# Tuning an antibody against a LuxR-type helix-turn-helix protein

One glutamate stands out on this target: in the starting model, every heavy-chain CDR loop of the antibody reaches it. It belongs to an HTH luxR-type domain-containing protein from Actinomycetes, and the binder is an antibody Fv. All structures and binding outcomes here come from computer prediction, not from measurement.

Target sequence: MRRPSDPVHRLSYREREVLALIAEGHSNTAIAKRLVVSEAAVGKHIGNILAKLDLPPADDVNRRVLAVLAYLRHSDD

Starting design: VH: EVQLVESGGGLVKPGGSLKLSCAASGFTFSRHRMSWVRQSPEKRLEWVATIWQLFDLIYYPDSVKGRFTISRDNAKNTLYLQMSSLRSDDTAIYYCTRQRYGTYAMDYWGQGTILTVSS VL: DIVVTQSPKFMSTSAGDRVSITCKARQDVDDSLNWYQQKPGQSPKLLIYRASNRHTGVPDRFTGSGSGTDFTLTISSVQSEDVADYFCQQSLSRSYTFGAGTKLELK

Backbone model:
């Protein structure tokens, strides 16, 4: 069970699915196919994930990688 | 070597409950999606539950949703399937399966445990 | 659920023959199509994953091909130990579906 302060608690079920697939190395196209949704929908979910994890919209960082690292830091005991 | 050993099958009356276990060894259990797949007396394979290693996300087909609960205990390397409101068409061999990372093919299967639901 | 339809239902053949089993998905599953072999009295075993990749220990005579909706398992020279049921399975979405199976027998 995740700790109460874990930012992943703010993610919806669909957002957790998307983040899990990102963490397993899937592209947006692959995620869209696996969840049977459009790539636009995947992009929207990623944006929501980043906002909920308080990741900055910085131009020179890979926020996708930061989101995965944020999850892994909280899921490993 | 990868091993999956199911247990807990038996004879149950309709409406009854039963819990299956699957002991896993030979791999890092916590890194894999795990599933239960059943095979009817007619030899039809049906997926019945999956639990992801990330977020413990859980999925069921409509045929068992609300009656079956998959769970895992990573400290014990054990997968579970709690079944309730059992019906005669739940009669099957129940297999524990490991899913391959990234592609999710069921790359290792246990020997199966038999559930018979009969009046 | 993404239905997959497998044919033929039965195949009777001679040792050394080349045989093919087809699997058709109702919608595009990319290469997320797997093949399993189940010998009499045994559990299923993975043969082919992601349409065309042989699982560890699977002989070269087993070849998977296809993408999208149409997939084929080919056995280039059937051996007696290949007598089994064969199942395709899509693994694209969060639900998984199996074909109805093909029983391979020797004459």
């Amino acid at each position: 069970m995740r700790r109460p302060s874990d930012p992943v608690h703010r993610l919806s079920y669909r957002e957790r699915e998307v983040l899990a697939l990102i963490a397993e190395g899937h592209s947006n196209t692959a995620i869209a196919k696996r969840l049977v949704v459009s790539e636009a929908a995947v992009g929207k979910h990623i944006g929501n994930i980043l906002a909920k994890l308080d990741l900055p919209p910085a131009d020179d960082v890979n926020r996708r990688v930061l989101a995965v690292l944020a999850y892994l830091r909280h899921s490993d005991d | 070597e990868v091993q999956l050993v199911e247990s807990g099958g038996g004879l149950v009356k309709p409406g009854g409950s039963l819990k299956l276990s699957c002991a896993a060894s030979g791999f890092t259990f916590s890194r894999h999606r795990m599933s239960w797949v059943r095979q009817s007396p007619e030899k039809r394979l049906e997926w019945v539950a999956t639990i992801w290693q990330l977020f413990d996300l859980i999925y069921y087909p409509d045929s068992v949703k609300g009656r079956f609960t998959i769970s895992r205990d990573n400290a014990k390397n054990t997968l579970y399937l709690q079944m309730s409101s059992l019906r005669s068409d739940d009669t099957a061999i129940y297999y524990c399966t490991r899913q391959r990372y990234g592609t999710y093919a069921m790359d290792y299967w246990g020997q199966g445990t038999i559930l018979t639901v009969s009046s | 659920d993404i239905v997959v339809t497998q044919s033929p239902k039965f195949m009777s053949t001679s040792a050394g023959d080349r045989v093919s089993i087809t699997c058709k998905a109702r919608q595009d599953v990319d290469d997320s199509l797997n093949w399993y072999q189940q010998k009499p009295g045994q559990s299923p075993k993975l043969l082919i994953y992601r349409a065309s990749n042989r699982h560890t220990g699977v002989p070269d005579r087993f070849t998977g091909s296809g993408s999208g909706t149409d997939f084929t398992l080919t056995i280039s020279s059937v051996q007696s130990e290949d007598v089994a049921d064969y199942f395709c399975q899509q693994s694209l979405s969060r639900s998984y579906t199996f074909g109805a199976g093909t029983k391979l027998e020797l004459k």

Residues are numbered sequentially along each chain, not by an antibody numbering scheme. The glutamate is target Glu24, met by heavy-chain Arg33, Gln53, Tyr101 and Tyr104. Nearby, CDR-H2 covers a helical surface that includes target Tyr13, Arg16, Ala20 and Tyr71, while the light chain meets target Lys33 and Arg34. Each mutant is made from, and compared with, the best design so far.

## Heavy-chain Y104I and light-chain S32A

Is the mutant with Y104I and S32A likely to gain or lose affinity? It is predicted to lose a great deal, and neither mutation is kept.

Heavy-chain Tyr104, in CDR-H3, hydrogen-bonds to target Glu24 and His26 and lies against both, as well as Arg34. Light-chain Ser32, in CDR-L1, only grazes Arg34. The mutant cannot be placed reliably on the target. Isoleucine has neither tyrosine's ring nor its hydroxyl, a plausible cause, but the paired mutations cannot be judged separately.

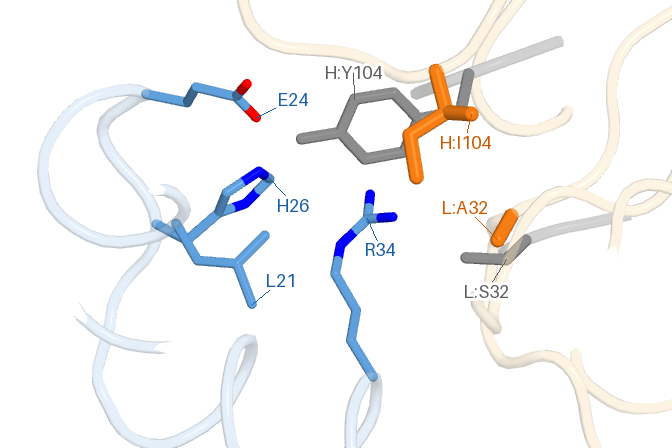
Heavy-chain Y104I and light-chain S32A near target Glu24, His26 and Arg34, with old side chains in gray, new ones in orange and target residues in blue. These views use one predicted model apiece and draw its polar contacts as dashes; the text goes by what most predictions agree on, which may be fewer bonds.

## Heavy-chain F55L

Would F55L hurt the binder's grip? No, predicted binding holds about steady, and the starting design remains the best so far.

Heavy-chain Phe55, in CDR-H2, rests against target Val8, Arg16 and Tyr71. Leucine keeps these contacts and also reaches Leu19. At this stage, a sizeable hydrophobic side chain seems to serve whether or not it is aromatic.

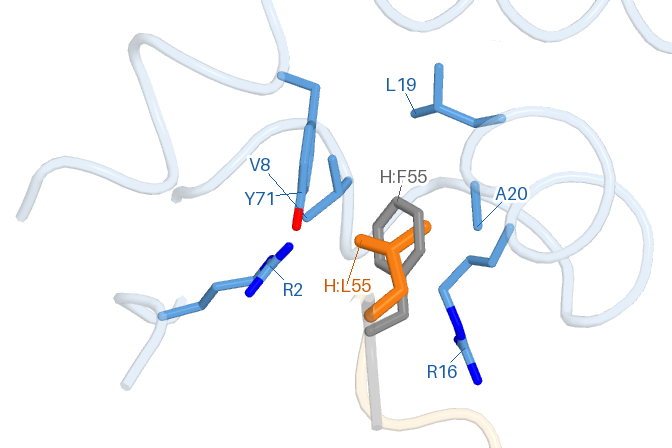
Heavy-chain F55L with target Val8, Arg16, Leu19 and Tyr71.

## Heavy-chain L54I and Y101F

Does combining L54I with Y101F improve or worsen binding? It improves predicted binding, and both mutations are carried forward.

In CDR-H2, heavy-chain Leu54 touches target Ala20 and Tyr71. Isoleucine, which branches closer to the backbone, keeps both and adds Glu24. In CDR-H3, heavy-chain Phe101 lies against Glu24 just as the tyrosine does, so that hydroxyl appears dispensable. A snugger fit may explain the gain, though neither mutation can take the credit alone.

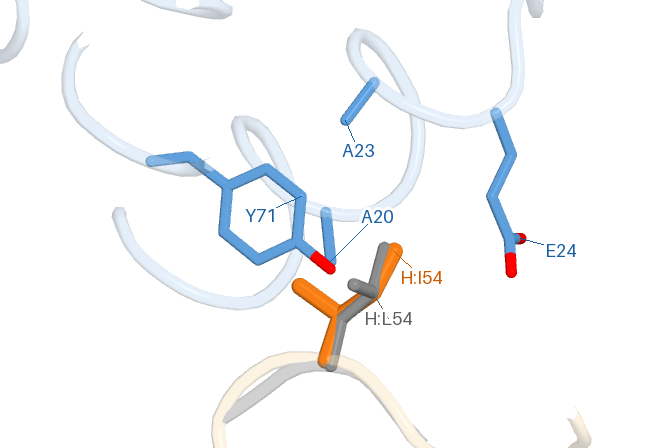
Heavy-chain L54I with target Ala20, Ala23, Glu24 and Tyr71.

## Heavy-chain L57E and Y104F

Is affinity likely to rise or fall with L57E and Y104F? It is predicted to fall sharply, so both are set aside.

Heavy-chain Leu57, in CDR-H2, nestles against target Tyr13, Arg16 and Glu17. A glutamate here might pair with Arg16, but it also brings negative charge near Glu17. Phenylalanine at heavy-chain 104 keeps the ring but lacks the hydroxyl for bonding to Glu24 and His26. No dependable binding arrangement emerges, and either mutation could be responsible.

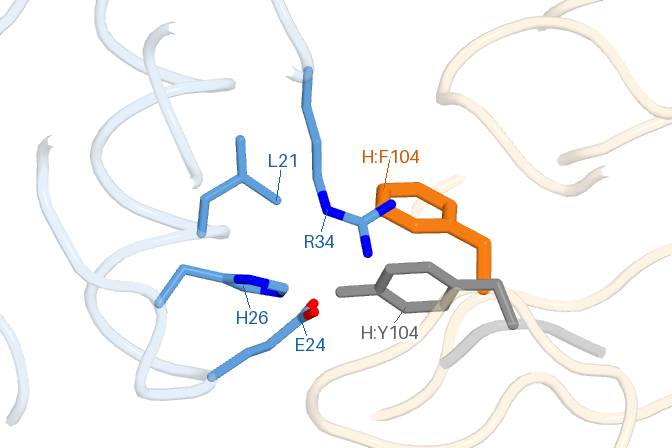
Heavy-chain Y104F with target Leu21, Glu24, His26 and Arg34.

## Heavy-chain L57W

Would L57W weaken the hold on the target? Yes, the prediction is far weaker binding, and leucine stays.

With tryptophan in place of heavy-chain Leu57, the model finds no convincing way to dock the antibody. Tryptophan is also hydrophobic, so that property alone is evidently not enough. Its broad, rigid rings may not fit the space that leucine occupies beside target Tyr13, Arg16 and Glu17.

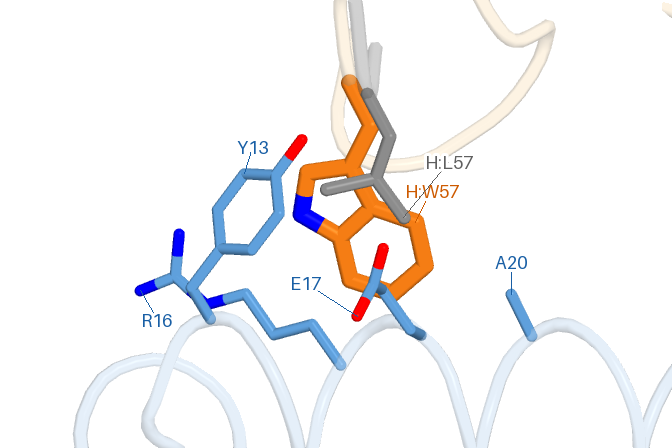
Heavy-chain L57W, laid onto the earlier design's pose, with target Tyr13, Arg16, Glu17 and Ala20.

## Heavy-chain I58Q and Y104R

Do I58Q and Y104R together improve or worsen binding? They are predicted to worsen it greatly, and neither is kept.

Heavy-chain Ile58, in CDR-H2, hydrogen-bonds to target Tyr13 through its backbone, which glutamine could in principle also do. Arginine at heavy-chain 104 offers a positive charge to target Glu24, but would sit near the positive Arg34 and gives up the aromatic ring. The mutant's placement is too uncertain to show which effect matters.

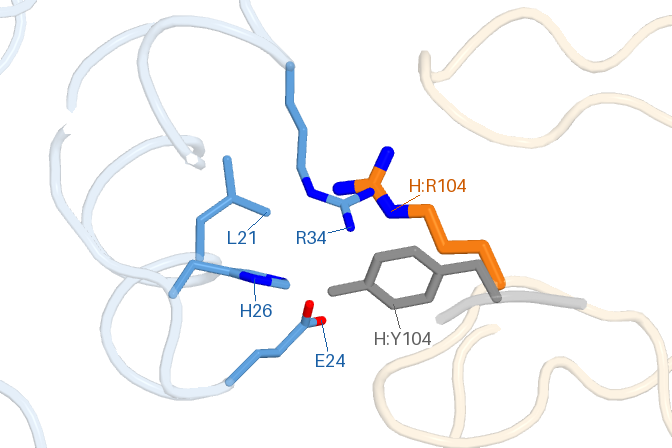
Heavy-chain Y104R with target Leu21, Glu24, His26 and Arg34.

## Light-chain S32K

Is the S32K mutant likely to gain or lose affinity? It is likely to lose affinity, by prediction, so serine remains.

Light-chain Ser32 sits at the fringe of target Arg34. Lysine puts a long, positive side chain beside that positive residue, and the model no longer settles on a trustworthy complex. Repulsion or crowding is a reasonable guess. Even a position with little contact can limit what fits.

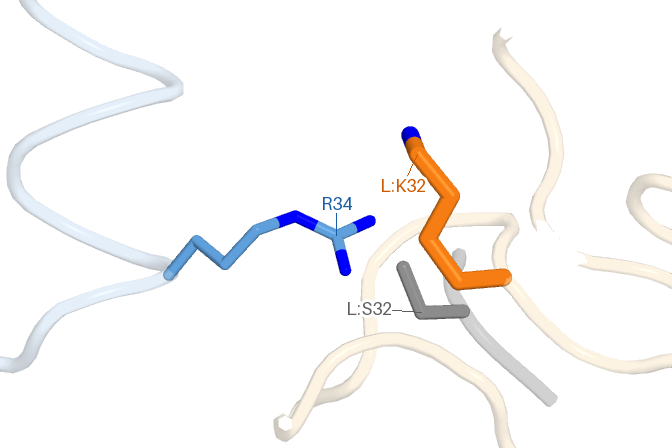
Light-chain S32K with target Arg34.

## Heavy-chain I54K

Would I54K hurt the binder's grip? No, it is predicted to strengthen it greatly, and this mutant becomes the best design so far.

Heavy-chain Ile54 lies against target Ala20, Glu24 and Tyr71. Lysine keeps only the Tyr71 packing, but hydrogen-bonds to the backbone of Tyr71, Leu72 and His74, where a target helix ends. Carbonyl oxygens at a helix's C-terminal end lack their usual partners, so a positive amino group on a long stalk probably suits them well.

The neighbors gain too: heavy-chain Trp52 now touches target Glu17, and the backbone of heavy-chain Phe55 hydrogen-bonds to target Asp76.

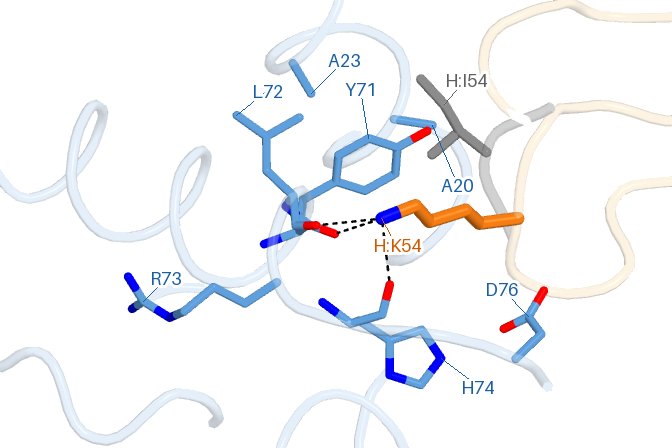
Heavy-chain I54K with target Ala20, Tyr71, Leu72, His74 and Asp76.

## Heavy-chain Q53E and light-chain R94Y

Does pairing Q53E with R94Y improve or worsen binding? It worsens predicted binding severely, and both are dropped.

Heavy-chain Gln53, in CDR-H2, hydrogen-bonds to target Glu24, whereas glutamate sets one negative charge against another. Light-chain Arg94, in CDR-L3, forms a salt bridge with target Glu17, despite lying near the like-charged Arg14. Tyrosine keeps its contact with target Leu35 and removes that repulsion, but forfeits the bridge. Heavy-chain Tyr59 gains packing against Glu17. Both mutations take a partner from a target glutamate, so both may contribute to the loss.

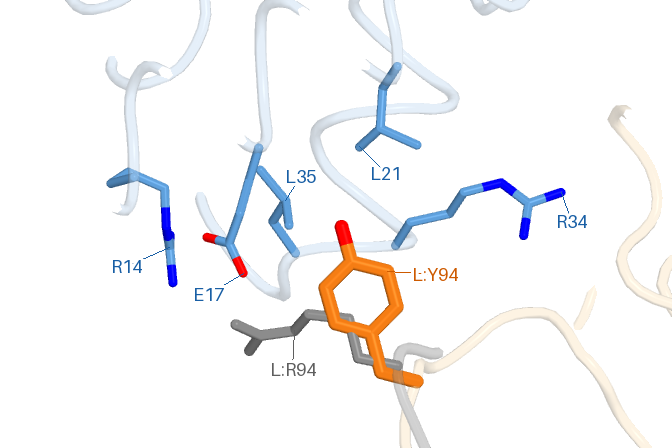
Light-chain R94Y with target Arg14, Glu17 and Leu35.

## Heavy-chain L57Q

Is L57Q likely to raise or lower affinity? It is predicted to lower it, and leucine is retained.

Glutamine at heavy-chain 57 preserves leucine's contacts with target Tyr13, Arg16 and Glu17 and adds a hydrogen bond to the Tyr13 backbone. Heavy-chain Tyr59 also gains a bond to Tyr13. However, heavy-chain Phe55 loses touch with target Leu19, and light-chain Asp30 stops packing against target Lys33. The new bonds may not repay those losses or the cost of taking a polar amide out of water.

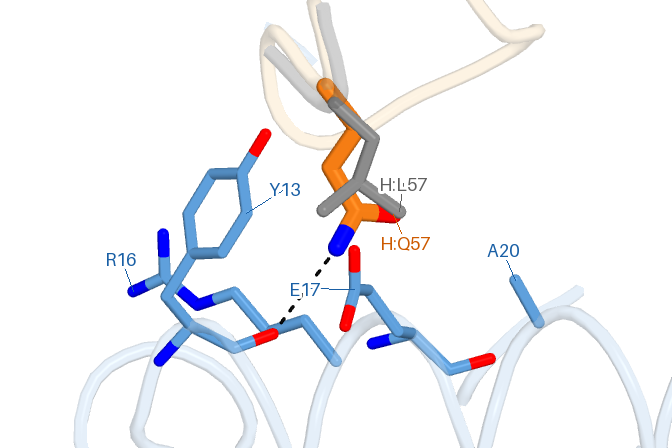
Heavy-chain L57Q with target Tyr13, Arg16, Glu17 and Ala20.

## Heavy-chain G102N and light-chain S93L

Would G102N with S93L loosen the binder's hold? No, the pair is predicted to tighten it, and both join the best design so far.

Heavy-chain Gly102, in CDR-H3, by now only brushes target Glu24, His26 and Arg34. Asparagine supplies a side chain and hydrogen-bonds to the Glu24 backbone. In CDR-L3, light-chain Ser93 hardly reaches Arg34, while leucine packs against it, plausibly along the arginine's hydrocarbon stem. Light-chain Arg94 loses contact with target Leu35. Each mutation turns a marginal contact into a definite one, but their shares of the gain are unknown.

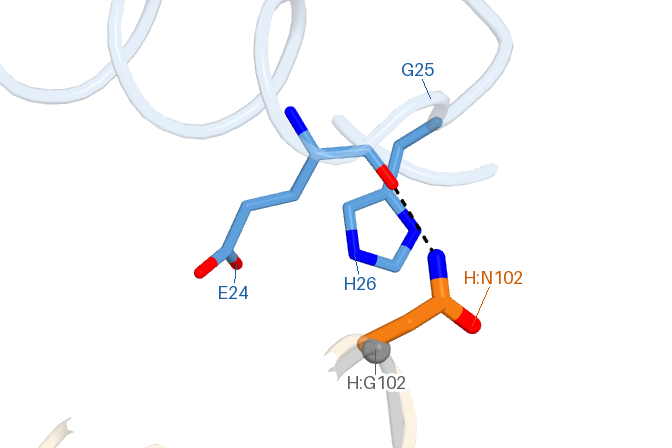
Heavy-chain G102N with target Glu24, Gly25 and His26.

## Light-chain S32A and L93N

Do S32A and L93N help or harm binding? Together they do major harm to predicted binding, so neither is adopted.

Light-chain Ala32 makes no consistent target contact, where serine grazes target Arg34. Light-chain Asn93 scarcely reaches Arg34, where leucine packs against it. Light-chain Leu92 loses its packing there too, although heavy-chain Asn102 gains some against target Glu24. Stripping nonpolar cover from Arg34 is a likely explanation, but S32A has not been tested alone and could contribute.

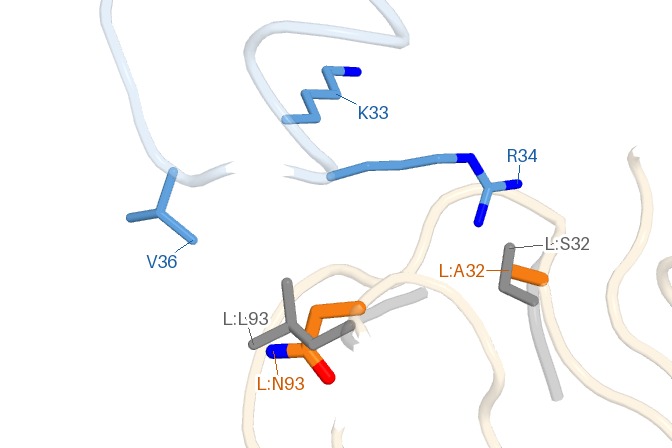
Light-chain L93N and S32A with target Lys33, Arg34 and Val36.

## Heavy-chain F55N and light-chain S91A

Is the mutant with F55N and S91A likely to gain or lose affinity? A large loss is predicted, and the best design so far is unchanged.

Heavy-chain Phe55 now touches target Val8, Arg16, Leu19, Tyr71 and His74, and its backbone bonds to Asp76. The small, polar asparagine holds none of these. Heavy-chain Lys54 also loses its hold on Tyr71, and heavy-chain Trp52 leaves Glu17. In CDR-L3, light-chain Ala91 keeps serine's backbone hydrogen bond to target Arg34. The contacts therefore point toward F55N, though the pairing prevents a firm assignment.

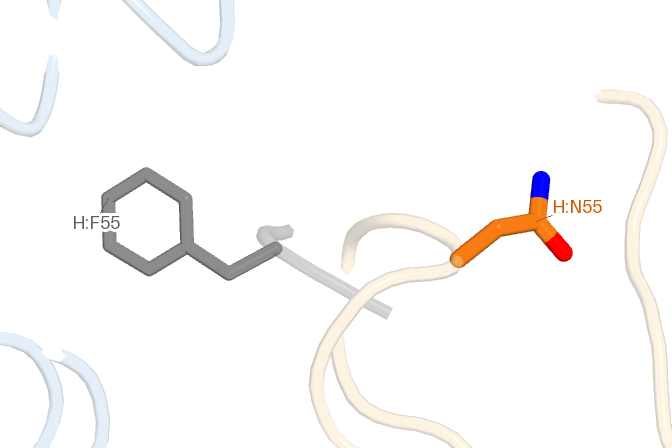
Heavy-chain F55N, with the old binder laid onto the new pose and no target residue close enough to draw.

## Heavy-chain L57V and Y104N

Would L57V with Y104N hurt the grip on the target? Yes, predicted binding is much weaker, and both are left behind.

Valine is shorter than heavy-chain Leu57 and may fall short of target Tyr13, Arg16 and Glu17. Asparagine can form hydrogen bonds, but lacks the reach and flat surface that heavy-chain Tyr104 offers target Glu24, His26 and Arg34. The model yields no reliable complex, so these remain inferences about a joint loss.

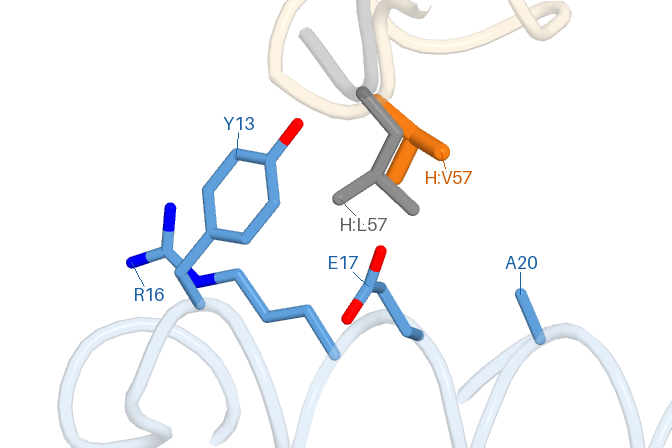
Heavy-chain L57V, laid onto the earlier design's pose, with target Tyr13, Arg16, Glu17 and Ala20.

## Light-chain L93Q

Does L93Q improve or worsen binding? It worsens it in the prediction, and leucine stays.

Glutamine at light-chain 93 gives up leucine's packing against target Arg34, instead touching Val36 and hydrogen-bonding to the Lys33 backbone. Across the interface, heavy-chain Trp52 trades target Glu17 for Glu24, heavy-chain Gln53 loses its bond to Glu24, and heavy-chain Lys54 loses its bond to Leu72. This lone mutation suggests that covering Arg34 is worth more than the added hydrogen bond, perhaps because it helps seat the whole antibody.

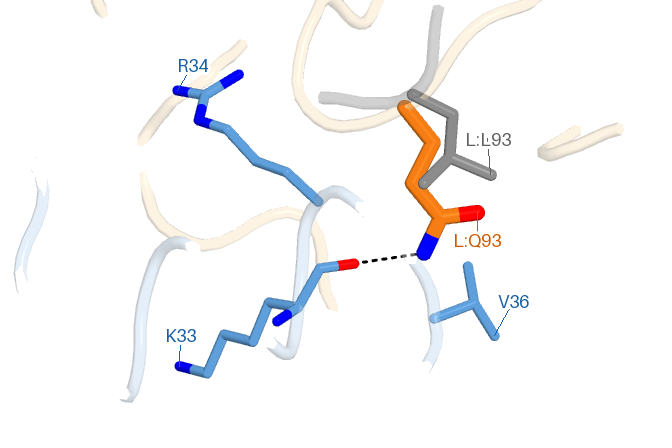
Light-chain L93Q with target Lys33, Arg34 and Val36.

## The resulting design

The best design overall carries heavy-chain L54K (by way of isoleucine), Y101F and G102N, with light-chain S93L. It is predicted to bind far better than the starting design, and its interface is modelled with confidence.

Final design: VH: EVQLVESGGGLVKPGGSLKLSCAASGFTFSRHRMSWVRQSPEKRLEWVATIWQKFDLIYYPDSVKGRFTISRDNAKNTLYLQMSSLRSDDTAIYYCTRQRFNTYAMDYWGQGTILTVSS VL: DIVVTQSPKFMSTSAGDRVSITCKARQDVDDSLNWYQQKPGQSPKLLIYRASNRHTGVPDRFTGSGSGTDFTLTISSVQSEDVADYFCQQSLLRSYTFGAGTKLELK

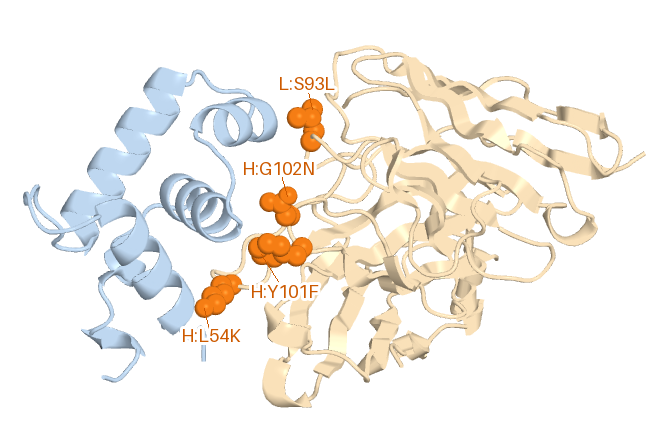
The whole final complex, with the target in pale blue, the binder in pale orange and side chains that differ from the start as orange spheres.

## What this target wants from a binder

Along CDR-H2, the predictions favor lysine at heavy-chain 54, reaching the target backbone at Tyr71, Leu72 and His74. This is the clearest gain from a single mutation. They also favor a sizeable hydrophobic residue at heavy-chain 55, over target Val8, Leu19 and Tyr71. At heavy-chain 57, leucine fares best against target Tyr13, Arg16 and Glu17, ahead of both bulky tryptophan and polar glutamine.

Around target Glu24, the favored design keeps heavy-chain Arg33 for a salt bridge, Gln53 and Asn102 for hydrogen bonds, Phe101 for packing and Tyr104 for both. Every mutant that replaces Tyr104 fares far worse, although each carries a second mutation.

In the light chain, the predictions favor leucine at 93 against target Arg34, serine at 32 beside it, and Arg94 paired with target Glu17. They argue against lysine next to Arg34 and, less directly, against an acid facing Glu24. They also discourage trading leucine for an amide at heavy-chain 57 or light-chain 93, even when the trade adds a hydrogen bond.